Student: The target is a ParB N-terminal domain-containing protein from the Bacillus cereus group.

Target sequence: MLIDIQKIKVSDRIRKEFGNIEELANDIKENGLINPPVVTTEHELIAGERRLRACKHLNYQQIEVRVMSVRDYEHKLKIEIGENEHRKEFT

Starting binder: MMEKLLKTLREAAKKSKKAFKKAFKIIIRYLRKQLKKNLSLEELYELKEFALKTDSILQEFSDDNIDDEELYQMAEILFYARRKIDEKIKEKQ

The two are predicted to dock like this:
Amino acid sequence: MLIDIQKIKVSDRIRKEFGNIEELANDIKENGLINPPVVTTEHELIAGERRLRACKHLNYQQIEVRVMSVRDYEHKLKIEIGENEHRKEFT
Amino acid sequence: MMEKLLKTLREAAKKSKKAFKKAFKIIIRYLRKQLKKNLSLEELYELKEFALKTDSILQEFSDDNIDDEELYQMAEILFYARRKIDEKIKEKQ
Repeated sequence: MLIDIQKIKVSDRIRKEFGNIEELANDIKENGLINPPVVTTEHELIAGERRLRACKHLNYQQIEVRVMSVRDYEHKLKIEIGENEHRKEFT
Repeated sequence: MMEKLLKTLREAAKKSKKAFKKAFKIIIRYLRKQLKKNLSLEELYELKEFALKTDSILQEFSDDNIDDEELYQMAEILFYARRKIDEKIKEKQ
């Protein structure tokens, strides 16, 4: 899915080190954006901030994103975590 | 406990993808266990900082392993946990 880069919301930031963004931007320019950032349906960034920053460095107006739904996140947490936690029931 | 878990995750990141994923799953089990408790607002804030630090480490590790779909799933699970923490904080305010 291709969206306006300025619509991507980045919140709750504690990561301060992103490495050489200019080097990553050059790689993206030459080889493309292989694994796009992951966002919610509300375009909140879940993963890929380093790649987002590199694309902003390149002045891209739109980027490809992967969209994840969080509408039933308690259920998703129960399923994904529960499979590992419920190992005590299965083991 | 939280700082020990973060240290283990950082050390596992230097070893292998398998070690990292194992350490991350232990953190997720810890988060789930804590979220079942009736935590104070201060405890919830500490848990939020822990989850954000875990996310920072996961994002850095994912940058070096960009084609690993399991790491994306791990980011989704952690995001769900972070949202749950925020909900509990909102409930106590």

All structures and shifts in binding here are computed predictions, unconfirmed by measurement.

How does the first candidate, I77Q in the binder's helix 4, fare?

Tutor: It is predicted to be neutral. Isoleucine only grazes target L77 and E80, while glutamine rests against target L77 with no evident benefit. The starting binder remains the current lead.

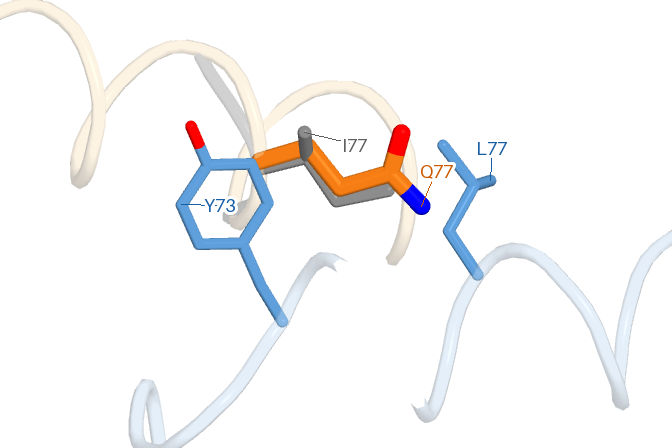
I77Q near target Y73 and L77, with the old binder overlaid on the new pose, the old side chain gray, the new one orange and target residues blue. Dashes in these pictures mark polar contacts in a single prediction; some don't hold up in repeat predictions, and the text doesn't count them.

Student: What about I66H, in the loop between helices 3 and 4?

Tutor: The change is predicted to be harmless, and the lead stays. Both residues hydrogen-bond to target N35 through their backbone, which probably makes the side chain easy to replace.

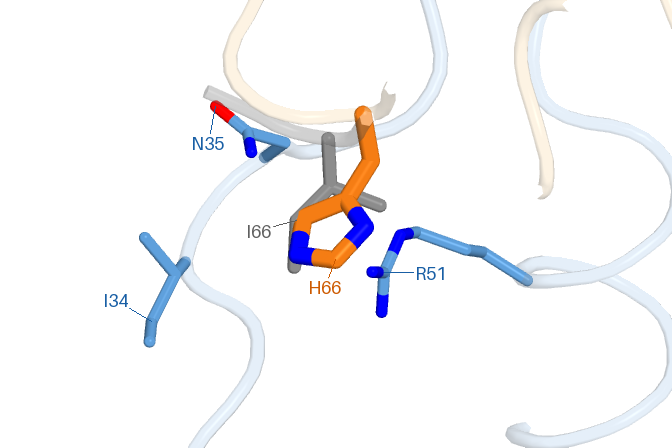
I66H beside target I34, N35 and R51.

Student: And R29V, in helix 2?

Tutor: This is predicted to be neutral too. Arginine just brushes target N84 and valine makes no lasting contact, so there seems to be little to lose.

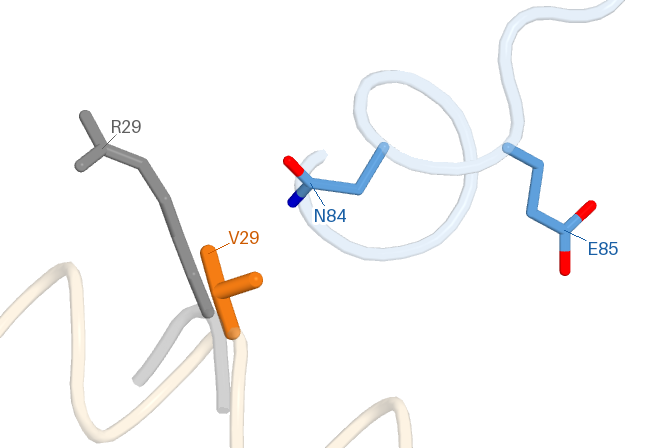
R29V with target N84 and E85.

Student: What if that position keeps its charge, with R29K?

Tutor: Lysine is also predicted to be neutral. Like valine, it gives up the faint touch on target N84. Charge appears unimportant here, and R29 stays.

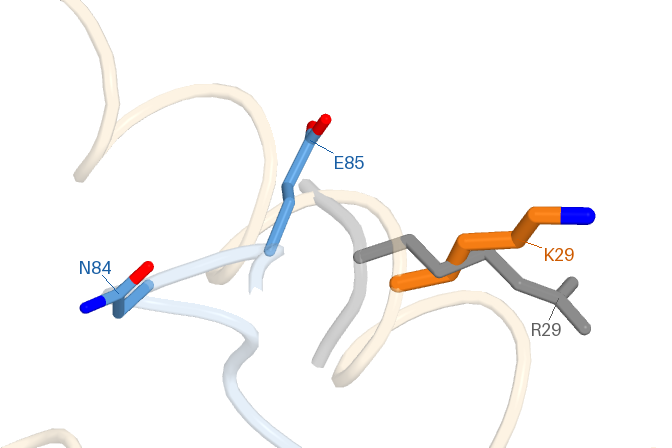
R29K with target N84 and E85.

Student: How does F79N do in helix 4?

Tutor: It is predicted to be deleterious. Phenylalanine lies against target T40, E44 and I46. Small, polar asparagine probably cannot cover that surface, although this candidate has no reliably modelled pose from which to read its contacts.

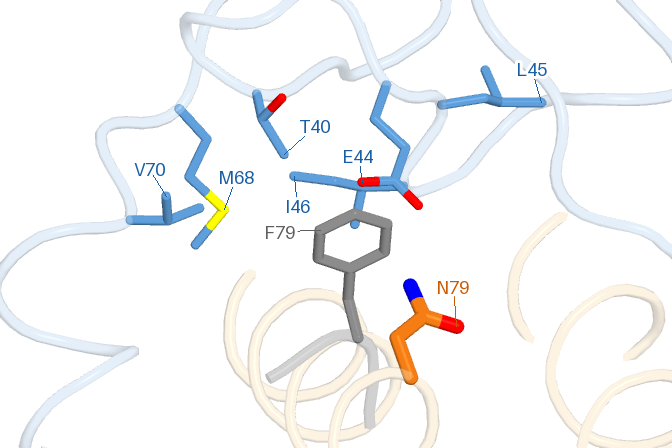
F79N among target T40, E44, I46 and their neighbours.

Student: And E69N, earlier in that helix?

Tutor: That is predicted to be harmless, but it is not carried forward. A salt bridge to target R66 gives way to glancing contacts with target N35 and R66. Binder Q59 also loses its hydrogen bond to the backbone of target I46, while binder I66 settles against target R51, perhaps compensating.

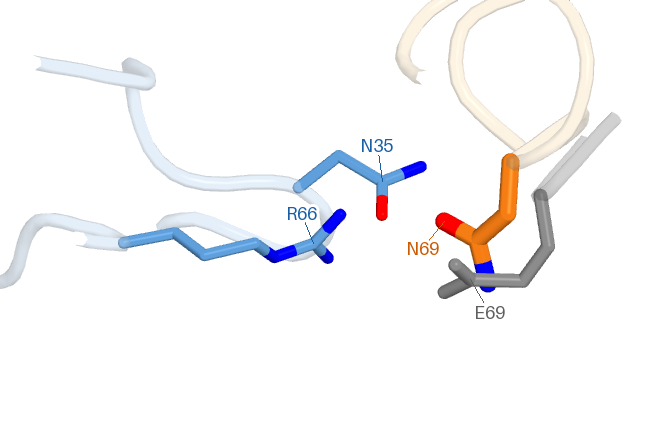
E69N near target N35 and R66.

Student: What does Q59R do in helix 3?

Tutor: It is predicted to be harmful. Glutamine hydrogen-bonds to the backbone of target I46 and sits against target A47. The E69N candidate tolerates losing that bond, so arginine's bulk or charge may be the trouble, but its pose is too uncertain to tell.

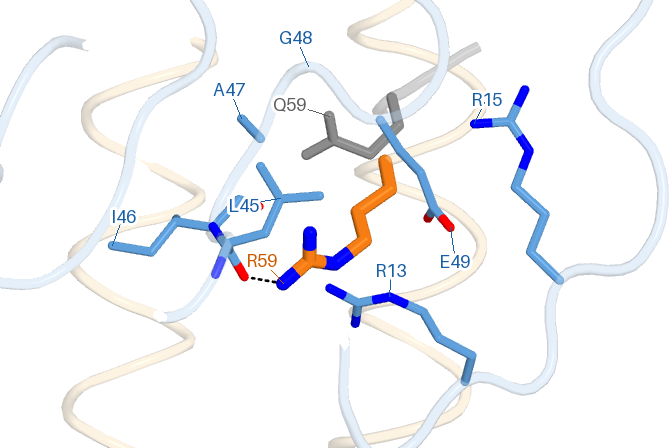
Q59R with target R13, R15 and the stretch from L45 to E49.

Student: Back in the loop, what about I66N?

Tutor: Asparagine is predicted to be neutral, leaving the lead unchanged. The backbone hydrogen bond to target N35 fades to a light touch, while binder E76 gains contact with target I46. This loop position seems tolerant of polar side chains.

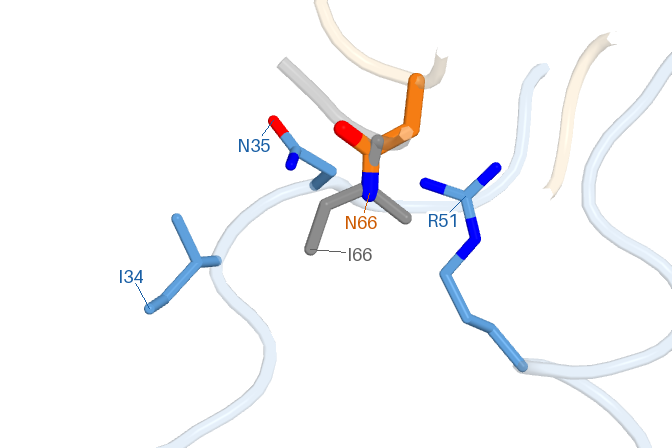
I66N beside target I34, N35 and R51.

Student: And trimming a side chain in helix 4, with I77A?

Tutor: That is predicted to be harmless, with no gain. Isoleucine skims target L77 and E80, and alanine skims only the leucine. In this pose, the position apparently contributes little.

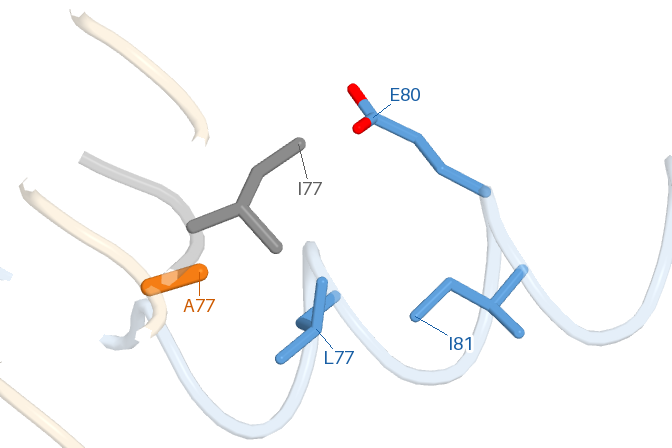
I77A near target L77, E80 and I81.

Student: How about S62L, in helix 3?

Tutor: It is predicted to be helpful, and this candidate becomes the current lead. Serine has no stable target contact, and leucine only just reaches target A47. Elsewhere, binder I66 gains packing against target N35 and R51, and binder K84 against target Y73. Leucine favors helices more than serine does, so it may act indirectly by steadying helix 3 and the following loop.

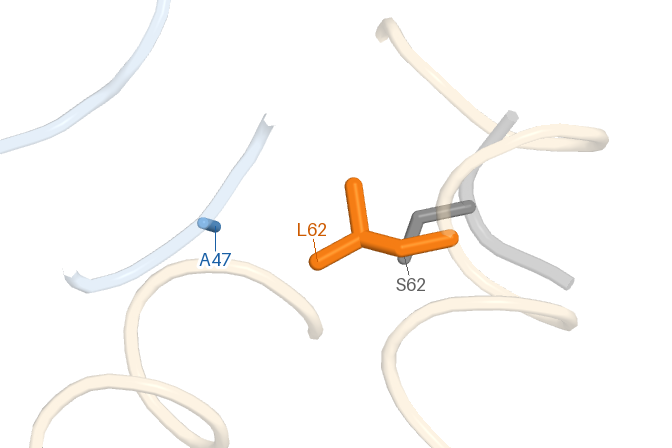
S62L next to target A47.

Student: What happens with D55E, in the same helix?

Tutor: The change is predicted to be deleterious, so D55 stays. Either acid forms a salt bridge with target R13, but binder Y80 loses contact with target V70, and binder K84 with target Y73. Accommodating the extra methylene may nudge helix 4 out of place.

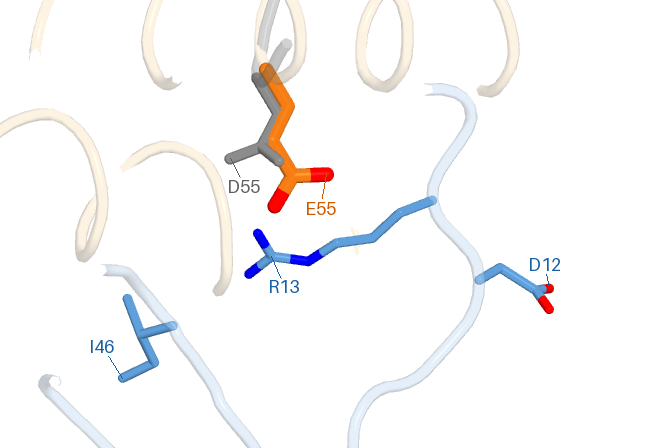
D55E with target D12, R13 and I46.

Student: And E76L, in helix 4?

Tutor: It is predicted to be strongly beneficial and joins S62L in the current lead. Glutamate lies against target I46, M68 and V70, a nonpolar setting that probably suits a charge poorly. Leucine meets target M68 and Y73, and the pose shifts.

Binder I28, Q73 and Y80 gain contacts with target E80, Y73 and L77, respectively. Meanwhile, binder F79 leaves target I46, and binder Y80 and K84 leave target Y73. The gain plausibly reflects both the hydrophobic match and the new seating.

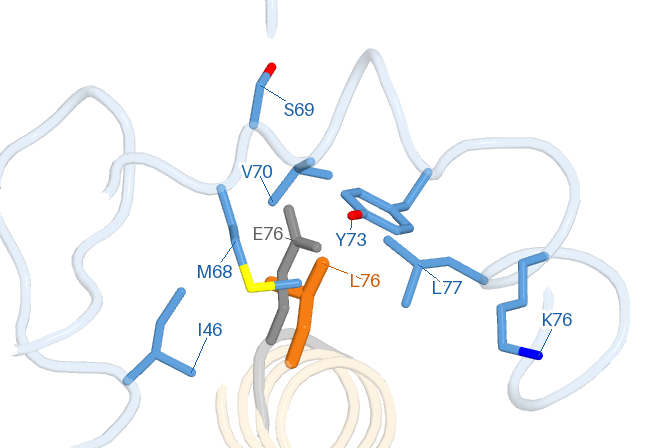
E76L among target I46, M68, V70, Y73 and their neighbours.

Student: What about shortening an acid, with E69D?

Tutor: This is predicted to be harmful and is dropped. The salt bridge to target R66 survives, but binder I28 loses contact with target E80. Keeping the bridge with a shorter arm may tug the binder aside. Length alone is a doubtful explanation, since the similarly short asparagine is tolerated in the starting binder.

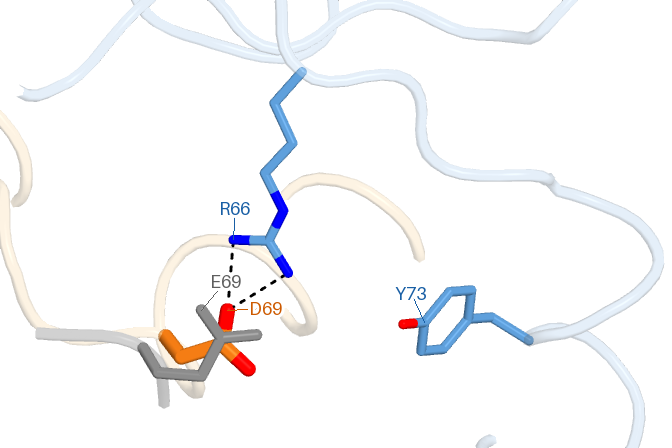
E69D with target R66 and Y73.

Student: How does I77Q fare on the current lead?

Tutor: Here it is predicted to be beneficial, and it is carried forward. In the shifted pose, isoleucine presses against target K76, L77, E80 and I81, whereas glutamine lies against target Y73. Binder R32 trades contact with target I81 for a hydrogen bond to target Y73, and binder L76 and F79 pick up target V70 and I46, respectively. Binder I28 parts from target E80, and binder Q73 from target Y73.

The same change is neutral in the starting binder, so its value seems to depend on how helix 4 is seated.

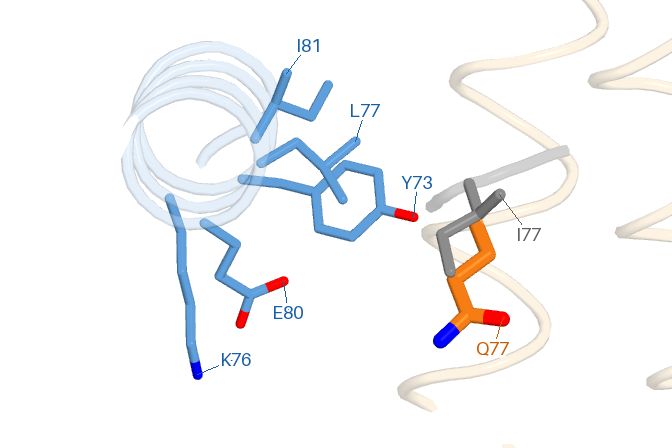
I77Q near target Y73, K76, L77, E80 and I81.

Student: And L76M?

Tutor: Methionine is predicted to be neutral, so leucine stays. Both nestle against target M68, V70 and Y73, suggesting that this patch accepts either hydrophobic shape.

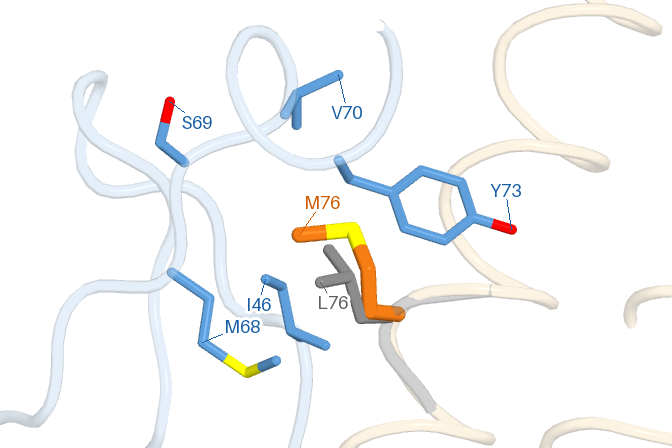
L76M among target I46, M68, S69, V70 and Y73.

Student: What does D63S do, late in helix 3?

Tutor: It is predicted to be deleterious. Aspartate forms a salt bridge with target R15 and leans on target R50, while serine merely brushes the latter. Binder R82 gains a hydrogen bond to target S11, but that apparently cannot replace a negative charge beside two arginines.

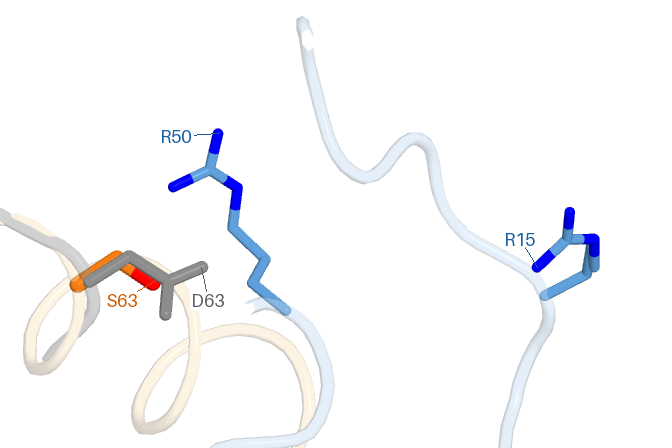
D63S with target R15 and R50.

Student: How about Y72L, in helix 4?

Tutor: That is predicted to be very harmful. Tyrosine contacts target V38 and A47 and hydrogen-bonds to target R51. Leucine touches target V38 and M68, but its side chain cannot make that bond.

The pose shifts, separating binder Q59, L76 and F79 from target A47, M68 and V70, respectively. Binder D63 gains a backbone hydrogen bond to target R51, and binder I66 and L76 reach target A47 and I46, without making up the loss. Tyrosine's ring and hydroxyl probably help position the whole binder.

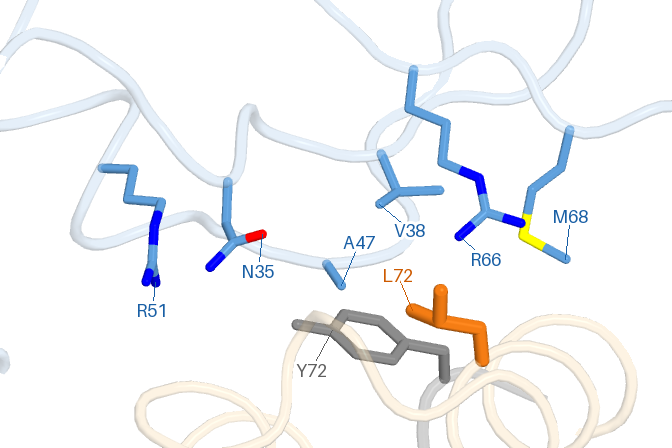
Y72L among target N35, V38, A47, R51, R66 and M68.

Student: And F79Y?

Tutor: It is predicted to be harmless, and the lead keeps F79. Both rings cover target T40, E44, I46 and V70. Tyrosine adds a hydrogen bond to target E44, and binder R82 adds one to the backbone of target S11, with no clear benefit. Together with F79N, this suggests that the ring's packing matters most.

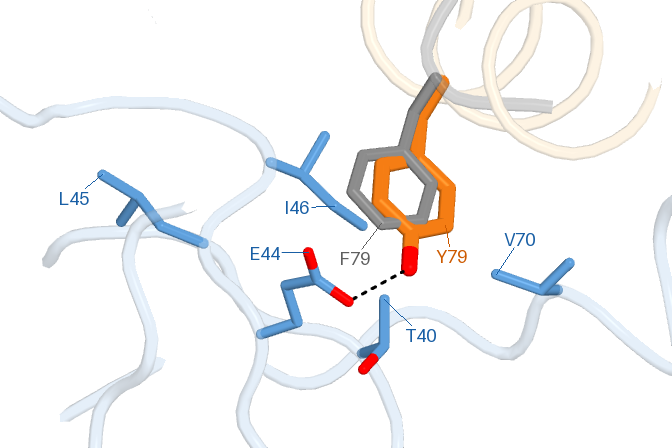
F79Y with target T40, E44, L45, I46 and V70.

Student: Which candidate comes out best overall?

Tutor: The one carrying S62L+E76L+I77Q, a combination predicted to be strongly beneficial relative to the start.

Its sequence: MMEKLLKTLREAAKKSKKAFKKAFKIIIRYLRKQLKKNLSLEELYELKEFALKTDSILQEFLDDNIDDEELYQMALQLFYARRKIDEKIKEKQ

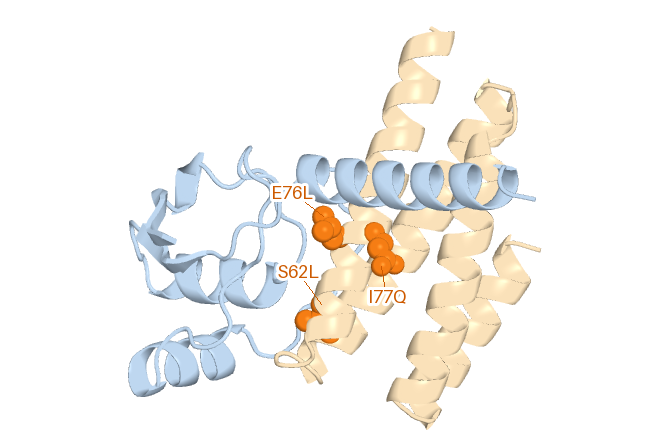
The final complex, with the target pale blue, the binder pale orange and the side chains changed by S62L+E76L+I77Q as orange spheres.

Student: So what does this target want from a binder?

Tutor: The predictions favor a helix 4 with leucine or methionine at 76 against target M68, V70 and Y73, tyrosine at 72 reaching target R51, and an aromatic ring at 79 over target T40 and I46. Glutamine at 77 helps once binder L62 and L76 are present.

In helix 3, they favor leucine at 62, glutamine at 59 bonding to the backbone of target I46 and G48, and aspartates at 55 and 63 facing target R13 and R15. Binder E69 pairs with target R66. Binder K48, R83 and K84 also form modelled salt bridges with target D12, E44 and E74, though no candidate tests them. Binder positions 29 and 66 tolerate the changes tried.

The predictions argue against a charged glutamate at binder position 76, losing the rings at 72 or 79, arginine at 59 and serine at 63. They also caution against swapping the acids at 55 and 69, where a candidate can fare worse even with its salt bridge intact.